Interviewer: The target is a DUF721 domain-containing protein from Cyanobacteriota: MNWFAQLTRLILDFYRENPVELRQLQGLKACRLSRRWGVLRIECRDRQVAETLLAAQDLLKEPISELRIAHQINILVNGVLISSLVVDPTKLTFS

The starting nanobody, numbered sequentially, is: EVQLVESGGGLVQAGGSLRLFCAASGFTISDYIVAWLRQAPGKRREWVAMIMKSGETYYADSVKDRFTISRDNAKNTVSLQMNSLKPEDTAIYFCAARDGRRGRRSFRFQHWGQGTQVTVSS

Computed backbone of the complex, before any changes:
């Protein structure tokens, strides 16, 4: 039932054996995740956390795109939208 | 070197069950992140379930509590138990593996099986 708590773990586990990349996304642990209408909402504890996620946005987008979890990511602090990121699904086949 | 072969697909009535198997050759399956994905006619491929090297499992909302992914290291297989099947579960099911070893630059699933058809009749 707590699928959104699972999302944070899934995104981080995507990089479990890639410590450089994983470190860049640790700020997710200081965020609340939710999703509605294909938009993933990330409510960050403060602006510094939001900035670290924005700096790592390509890493953040990858598991969302690969697993088709959402088409857009909104990053917020105290209910205020900091950035809106478009998640483009891969159009080419794997290989 | 890495090969994945799916089996266990078939035709089943709604409410029924099937168990899919993904057999690995050329590598040890527990060293990889393994997922089941599916593609229904006219739709994009979607993930269904994933099992991490640690054994931690994740499921898509649509199959949670109905499907169970598991790994059998002795048989070098990953399986997907599918219960309470619905017509909307009709799809080609693919097994895919991702090598997340340190130093690899790709974060995509690199190895795919050919797929096995699951058809759920109403």
């Amino acid at each position: 039932m707590n699928w959104f708590a699972q999302l944070t773990r899934l995104i981080l586990d995507f990089y479990r054996e890639n410590p450089v990349e994983l470190r860049q996304l640790q700020g997710l642990k200081a965020c609340r995740l939710s999703r509605r209408w294909g938009v993933l909402r990330i409510e960050c504890r403060d602006r510094q956390v939001a900035e670290t996620l924005l700096a790592a946005q390509d890493l953040l987008k990858e598991p969302i795109s690969e697993l088709r979890i959402a088409h857009q990511i909104n990053i917020l602090v105290n209910g205020v939208l900091i950035s809106s990121l478009v998640v483009d699904p891969t159009k080419l086949t794997f290989s | 070197e890495v090969q994945l072969v799916e089996s266990g697909g078939g035709l089943v009535q709604a409410g029924g069950s099937l168990r899919l198997f993904c057999a690995a050759s050329g590598f040890t399956i527990s060293d990889y992140i393994v997922a089941w994905l599916r593609q229904a006619p006219g739709k994009r491929r979607e993930w269904v379930a994933m099992i991490m090297k640690s054994g931690e499992t994740y499921y898509a909302d649509s199959v949670k509590d109905r499907f169970t992914i598991s790994r059998d290291n002795a048989k070098n297989t990953v399986s997907l138990q599918m219960n309470s099947l619905k017509p909307e579960d009709t799809a080609i099911y693919f097994c895919a593996a991702r090598d997340g070893r340190r130093g690899r630059r790709s974060f995509r699933f690199q190895h795919w099986g050919q797929g096995t058809q699951v058809t759920v009749s109403s």

Designer: Every structure and binding effect here is computed, not measured.

Interviewer: Is predicted binding lower or higher after the binder changes Ser54Glu, Tyr58Leu and Arg98Met?

Designer: Lower, so the start remains the incumbent. In CDR2, Tyr58 lies against target Gln6, Arg9, Leu10 and Asp13, hydrogen-bonding to the last; leucine keeps only Gln6. Glu54 pairs with target Arg16 but approaches the like-charged Asp13. Met98 loses a hydrogen bond to target Phe14, and the binder shifts.

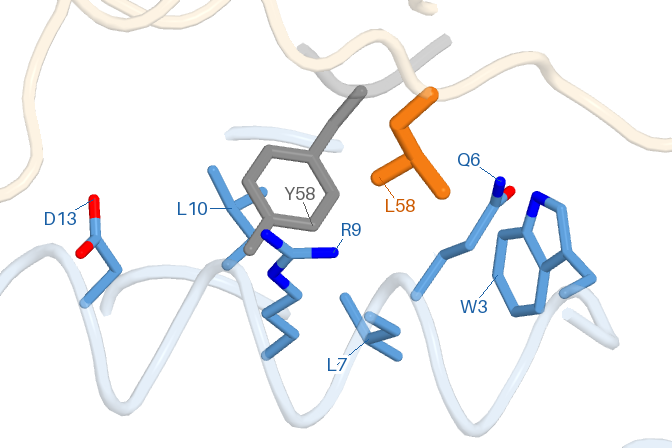
Tyr58Leu, old side chain gray and new orange, with target Gln6, Arg9, Leu10 and Asp13 in blue. These views use one predicted model apiece and draw its polar contacts as dashes; some don't hold up in repeat predictions, and the text doesn't count them.

Interviewer: Were the binder to carry Arg98Val and Arg101His, how would it fare?

Designer: Likely on par, so neither is kept. In CDR3, Val98 lets go of target Phe14, while position 101 stays peripheral. New framework contacts with target Leu92 may compensate.

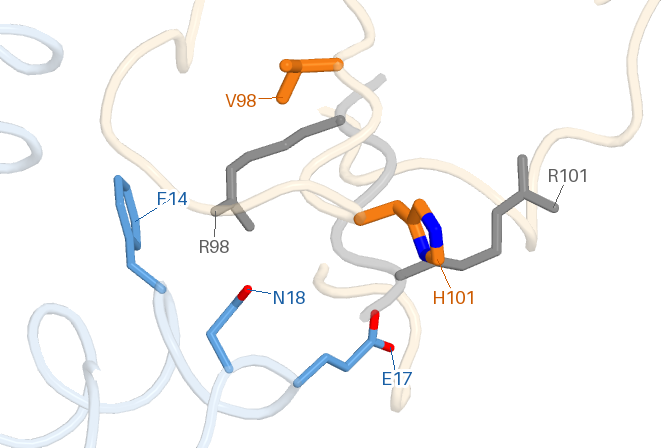
Arg98Val and Arg101His with target Phe14, Glu17 and Asn18.

Interviewer: Is the Lys53His, Tyr58Asp, Gly100Asn mutant a predicted improvement?

Designer: No, a large step backward, with no reliable placement. Asp58 would put negative charge beside target Asp13, a plausible cause, though the other changes may contribute.

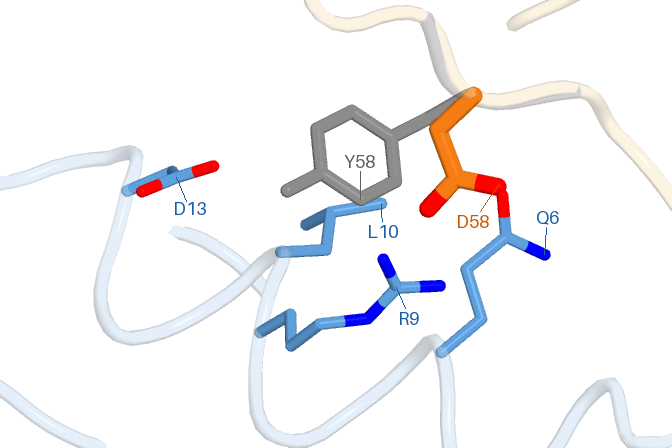
Tyr58Asp, overlaid on the earlier pose, with target Arg9 and Asp13.

Interviewer: Is modelled binding lower or higher after Lys53His and Phe109Asn?

Designer: Far lower, and the pose is uncertain. In the incumbent, Lys53 forms a salt bridge with target Glu17, and CDR3's Phe109 rests against target Glu66. Losing either could matter.

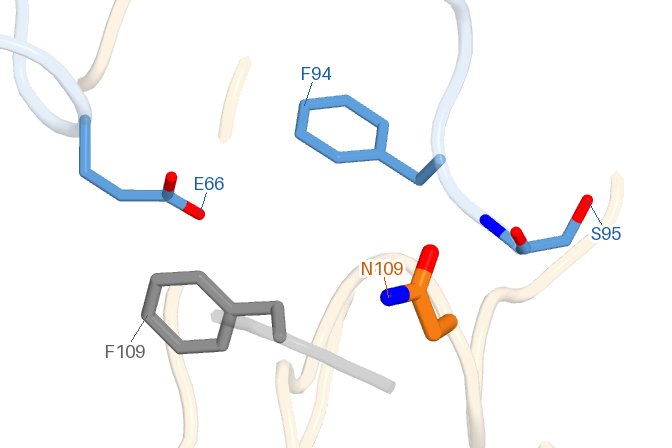
Phe109Asn, overlaid on the earlier pose, with target Glu66 and Phe94.

Interviewer: How would Lys53Asn with Tyr58Ile fare?

Designer: Likely far worse, without a dependable pose. Asparagine lacks the charge to pair with target Glu17, and isoleucine cannot replace tyrosine's hydrogen bond to target Asp13.

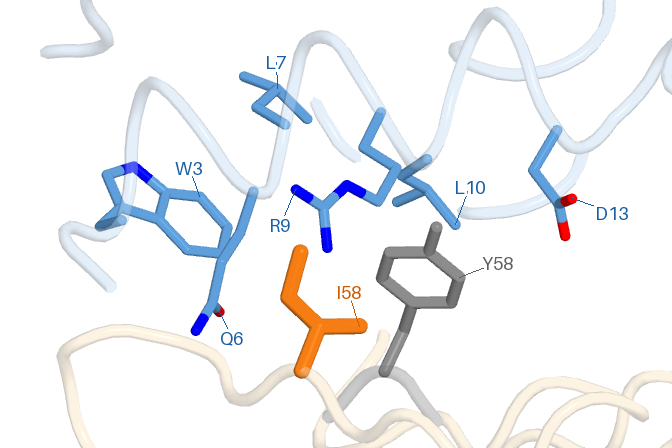
Tyr58Ile with target Gln6, Arg9, Leu10 and Asp13.

Interviewer: Are Ser54Thr, Arg98Met and Arg104Gly predicted to improve on the incumbent?

Designer: Yes, and all three carry forward. Thr54, with its extra methyl, settles against target Arg16, which serine only grazes. Met98 gives up a hydrogen bond to target Phe14's backbone but packs against both Phe14 and Glu66. Gly104 sheds a marginal contact. No change can be credited alone.

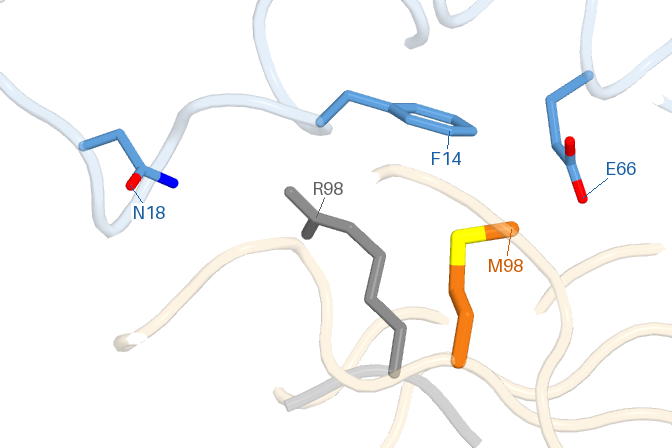
Arg98Met with target Phe14, Asn18 and Glu66.

Interviewer: Is computed binding lower or higher after Ile29Val and Phe107Leu?

Designer: Higher, making this the incumbent. In CDR3, Leu107 retains target Phe14, Tyr15 and Glu62, adding Pro63 and a backbone hydrogen bond to Glu62. Binder Ile33 and Arg101 also gain contacts, so the smaller side chain may let the loops settle. Position 29, in CDR1, makes no lasting contact either way.

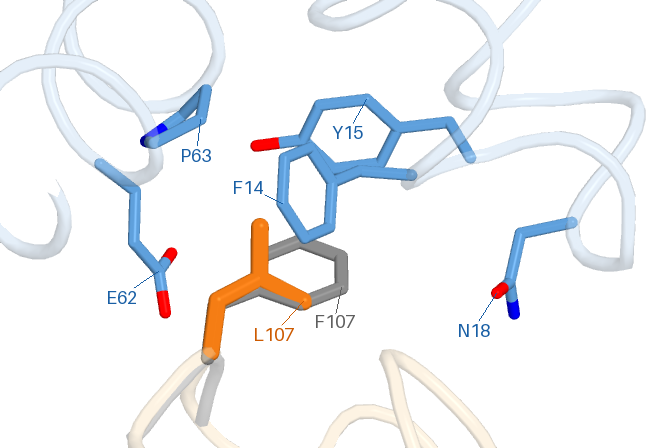
Phe107Leu with target Phe14, Tyr15, Glu62 and Pro63.

Interviewer: Were it to carry Lys53Asn and Arg101Leu, how would it fare?

Designer: Likely worse. The incumbent's Arg101 now forms salt bridges with target Glu21 and Glu62, which leucine cannot. Asn53 trades the bridge to target Glu17 for a hydrogen bond to target Arg16. Both remove positive charge facing acidic residues.

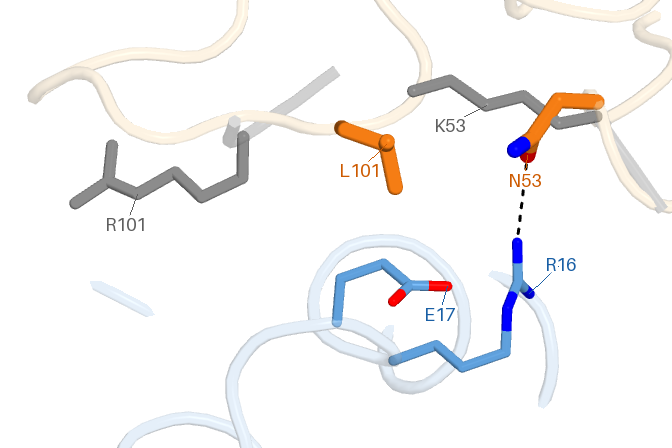
Arg101Leu and Lys53Asn with target Arg16 and Glu17, the old binder overlaid on the new pose.

Interviewer: Is Tyr58Asp with Ser106Asn a predicted improvement?

Designer: No, a large step backward, with no trustworthy pose. Binder Ser106 only brushes target Glu62, so suspicion falls on replacing the ring with an acid beside target Asp13.

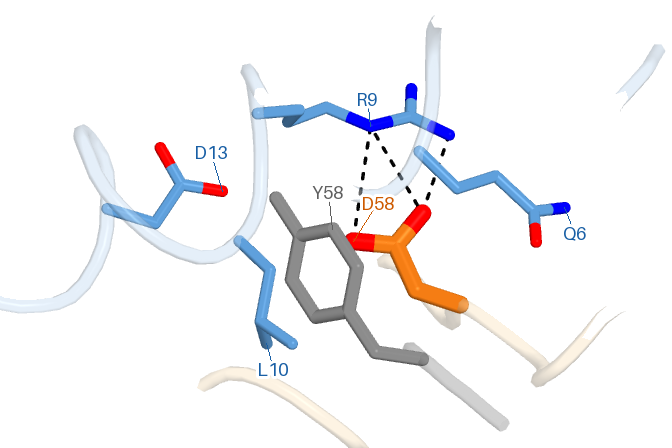
Tyr58Asp with target Gln6, Arg9, Leu10 and Asp13.

Interviewer: Is predicted binding lower or higher after Tyr59Thr and Arg108Asn?

Designer: Lower. Binder position 59 hydrogen-bonds to target Trp3 and Gln6 through its backbone, which threonine preserves. CDR3's shorter Asn108 scarcely reaches target Glu66, and binder Asp61 loses a salt bridge to target Arg35; either loss may count.

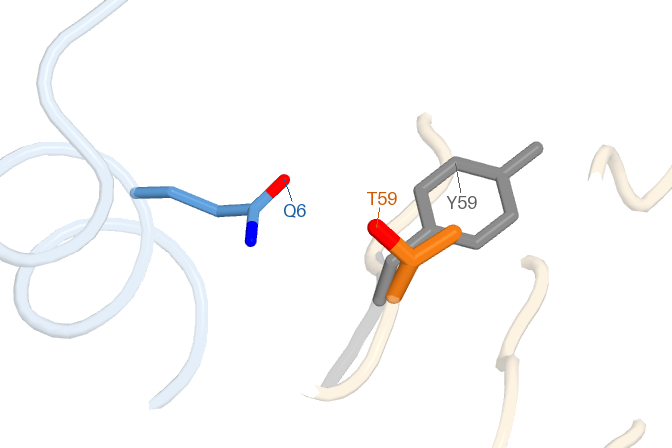
Tyr59Thr with target Gln6.

Interviewer: How would Arg102Asn with Leu107Tyr fare?

Designer: Likely worse. Asn102 forfeits a salt bridge to target Glu17. Tyr107 hydrogen-bonds to target Asn18 but loses Pro63 and the backbone bond to Glu62. New salt bridges from binder Arg108 apparently fail to compensate.

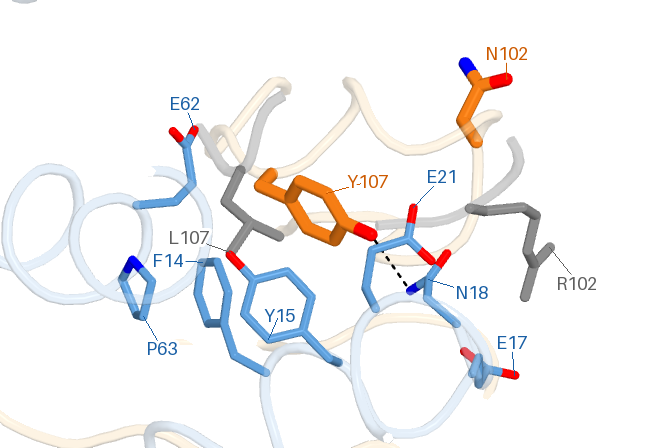
Leu107Tyr and Arg102Asn with target Glu17, Asn18, Glu62 and Pro63.

Interviewer: Is Tyr58Met with Arg108Gln expected to be an improvement?

Designer: No, a large step backward, and the placement is unresolved. Methionine lacks the ring and hydroxyl that meet target Leu10 and Asp13, while glutamine removes positive charge near target Glu66. Both could hurt.

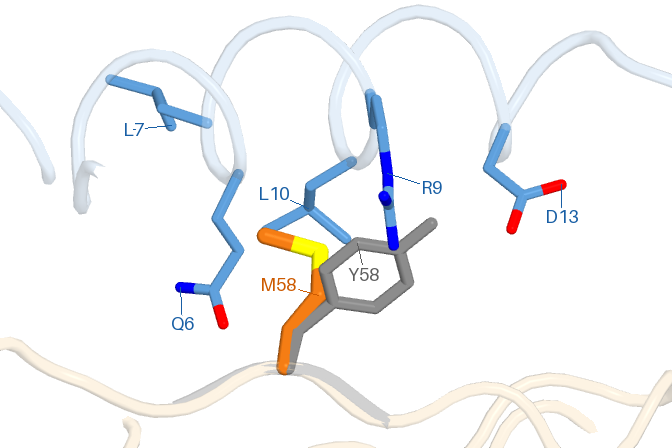
Tyr58Met, overlaid on the earlier pose, with target Leu10 and Asp13.

Interviewer: Is modelled binding lower or higher after Arg108Asp and Phe109Leu?

Designer: Far lower, with no convincing pose. Both original residues lean on target Glu66. Aspartate may repel it, and leucine may cover target Glu66 and Leu67 less well than a ring.

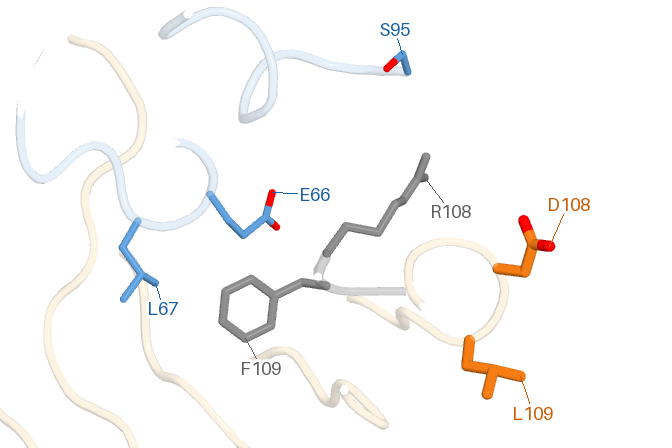
Phe109Leu and Arg108Asp, overlaid on the earlier pose, with target Glu66 and Leu67.

Interviewer: Were the binder to carry Tyr58Phe and Arg102His, how would it fare?

Designer: Likely far worse. Phe58 keeps target Gln6, Arg9 and Leu10 but loses Asp13, hydrogen bond included. That suggests the hydroxyl matters, although His102 also exchanges a salt bridge with target Glu17 for contact with target Tyr15.

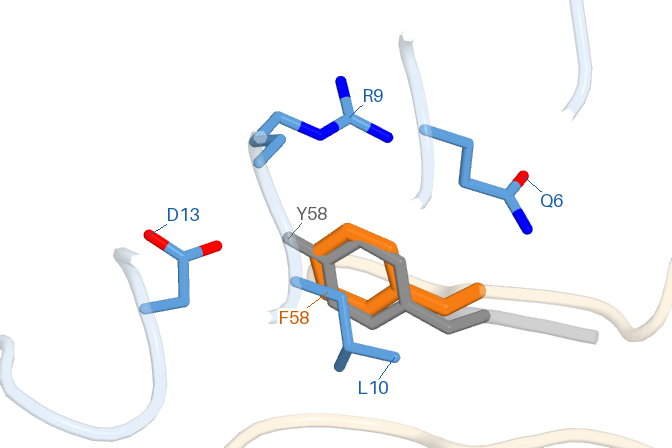
Tyr58Phe with target Gln6, Arg9, Leu10 and Asp13.

Interviewer: Is Asp99Pro with Arg108Lys a predicted improvement?

Designer: Yes, and this mutant becomes the incumbent. Lys108 stays positive and against target Glu66, adding a hydrogen bond to target Thr90. Position 99 only skims target Glu17 either way, but proline removes a negative charge there and may stiffen CDR3. Their contributions cannot be separated.

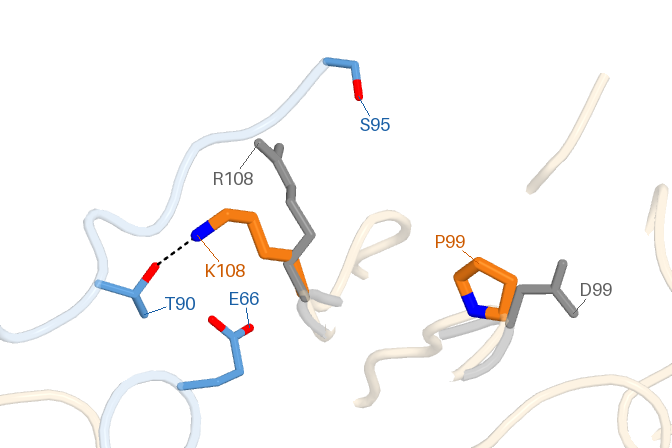
Arg108Lys and Asp99Pro with target Glu66, Thr90 and Ser95.

Interviewer: Is computed binding lower or higher after Glu56Lys and Arg101Thr?

Designer: Lower. CDR2's position 56 is marginal before and after. The likelier cause is that short, neutral Thr101 loses arginine's packing against target Tyr15 and its salt bridges to target Glu21 and Glu62.

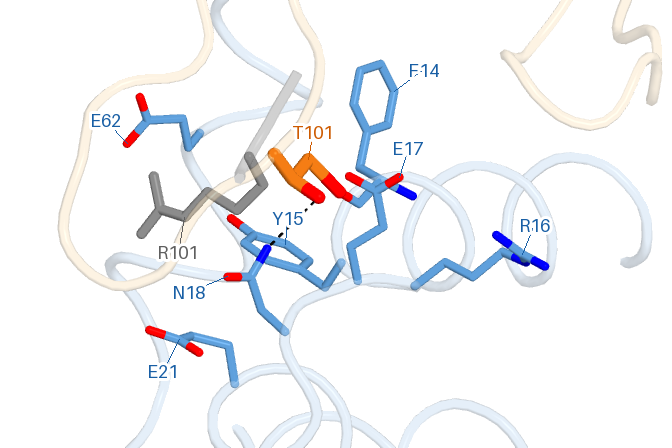
Arg101Thr with target Tyr15, Asn18, Glu21 and Glu62.

Interviewer: How would Met50Phe, Met52Phe and Tyr59Asp fare?

Designer: Likely far worse, with no settled pose. Between them, these CDR2 methionines fit against target Leu10, Asp13, Phe14 and Leu67. Rigid rings may crowd that patch, though Asp59 could share the blame.

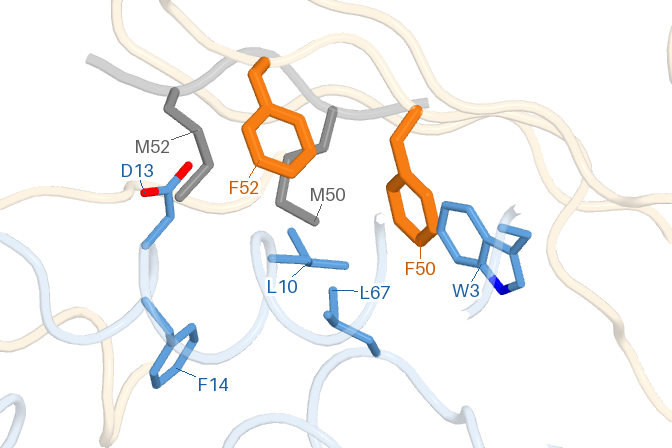
Met52Phe and Met50Phe with target Leu10, Phe14 and Leu67.

Interviewer: Is the Lys53Arg, Leu107Phe, Lys108Arg mutant a predicted improvement?

Designer: No, a step backward. Arg53 still pairs with target Glu17, and Phe107 keeps leucine's contacts, so neither shows an obvious fault. Arg108, however, loses target Thr90 and most contact with Glu66, while binder Met52 and Met98 lose packing.

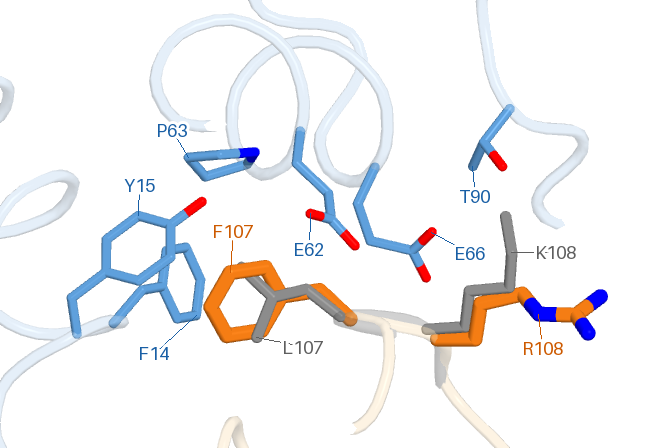
Leu107Phe and Lys108Arg with target Phe14, Glu62, Glu66 and Thr90.

Interviewer: Is predicted binding lower or higher after Glu56Leu, Ser106Asp and Leu107Arg?

Designer: Lower. Arg107 gains salt bridges to target Glu21 and Glu62 but loses Pro63 and the backbone bond to Glu62. Binder Ile33 and Met50 also part from target Phe14. Leu56 and Asp106 make little or no contact, so lost packing may outweigh the new charge pairs.

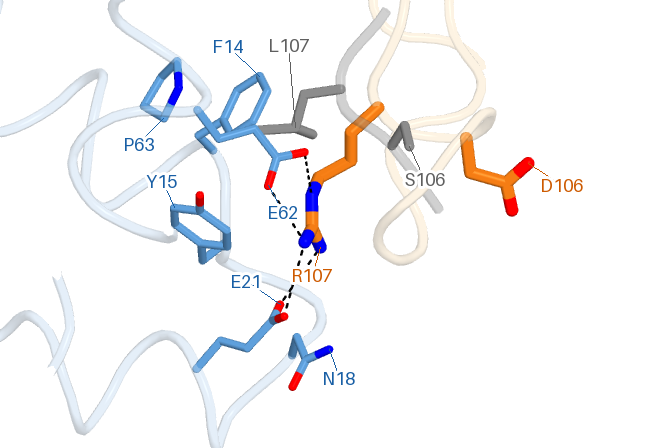
Leu107Arg and Ser106Asp with target Phe14, Glu21, Glu62 and Pro63.

Interviewer: Which design ranks best overall?

Designer: The one carrying Ile29Val, Ser54Thr, Arg98Met, Asp99Pro, Arg104Gly, Phe107Leu and Arg108Lys, predicted to be far better than the start, with a confidently modelled interface: EVQLVESGGGLVQAGGSLRLFCAASGFTVSDYIVAWLRQAPGKRREWVAMIMKTGETYYADSVKDRFTISRDNAKNTVSLQMNSLKPEDTAIYFCAAMPGRRGGRSLKFQHWGQGTQVTVSS

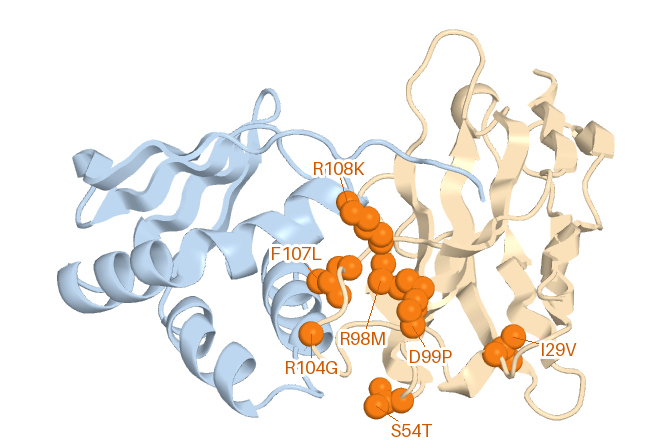
The whole complex, target pale blue and binder pale orange, with side chains that differ from the start as orange spheres.

Interviewer: What does this target want from a binder?

Designer: Because the changes come in groups, each preference is an inference. In CDR2, the predictions favor Tyr58, its ring along the target helix from Gln6 to Asp13 and its hydroxyl available to Asp13. Every mutant replacing it ranks lower, even with phenylalanine. They also favor flexible Met50 and Met52 over the target's hydrophobic Leu10, Phe14 and Leu67, with Thr54 against target Arg16.

In CDR3, they favor Met98 on target Phe14, compact Leu107 among target Phe14, Tyr15, Glu62 and Pro63, and Phe109 against target Glu66 and Leu67. Around that core, long positive side chains suit the target's acids: Lys53 at Glu17, Arg101 at Glu21 and Glu62, and Lys108 at Glu66, within reach of target Thr90.

The predictions argue against removing those charges, placing acids at binder positions 58 or 108, and putting bulkier side chains at 50, 52 or 107.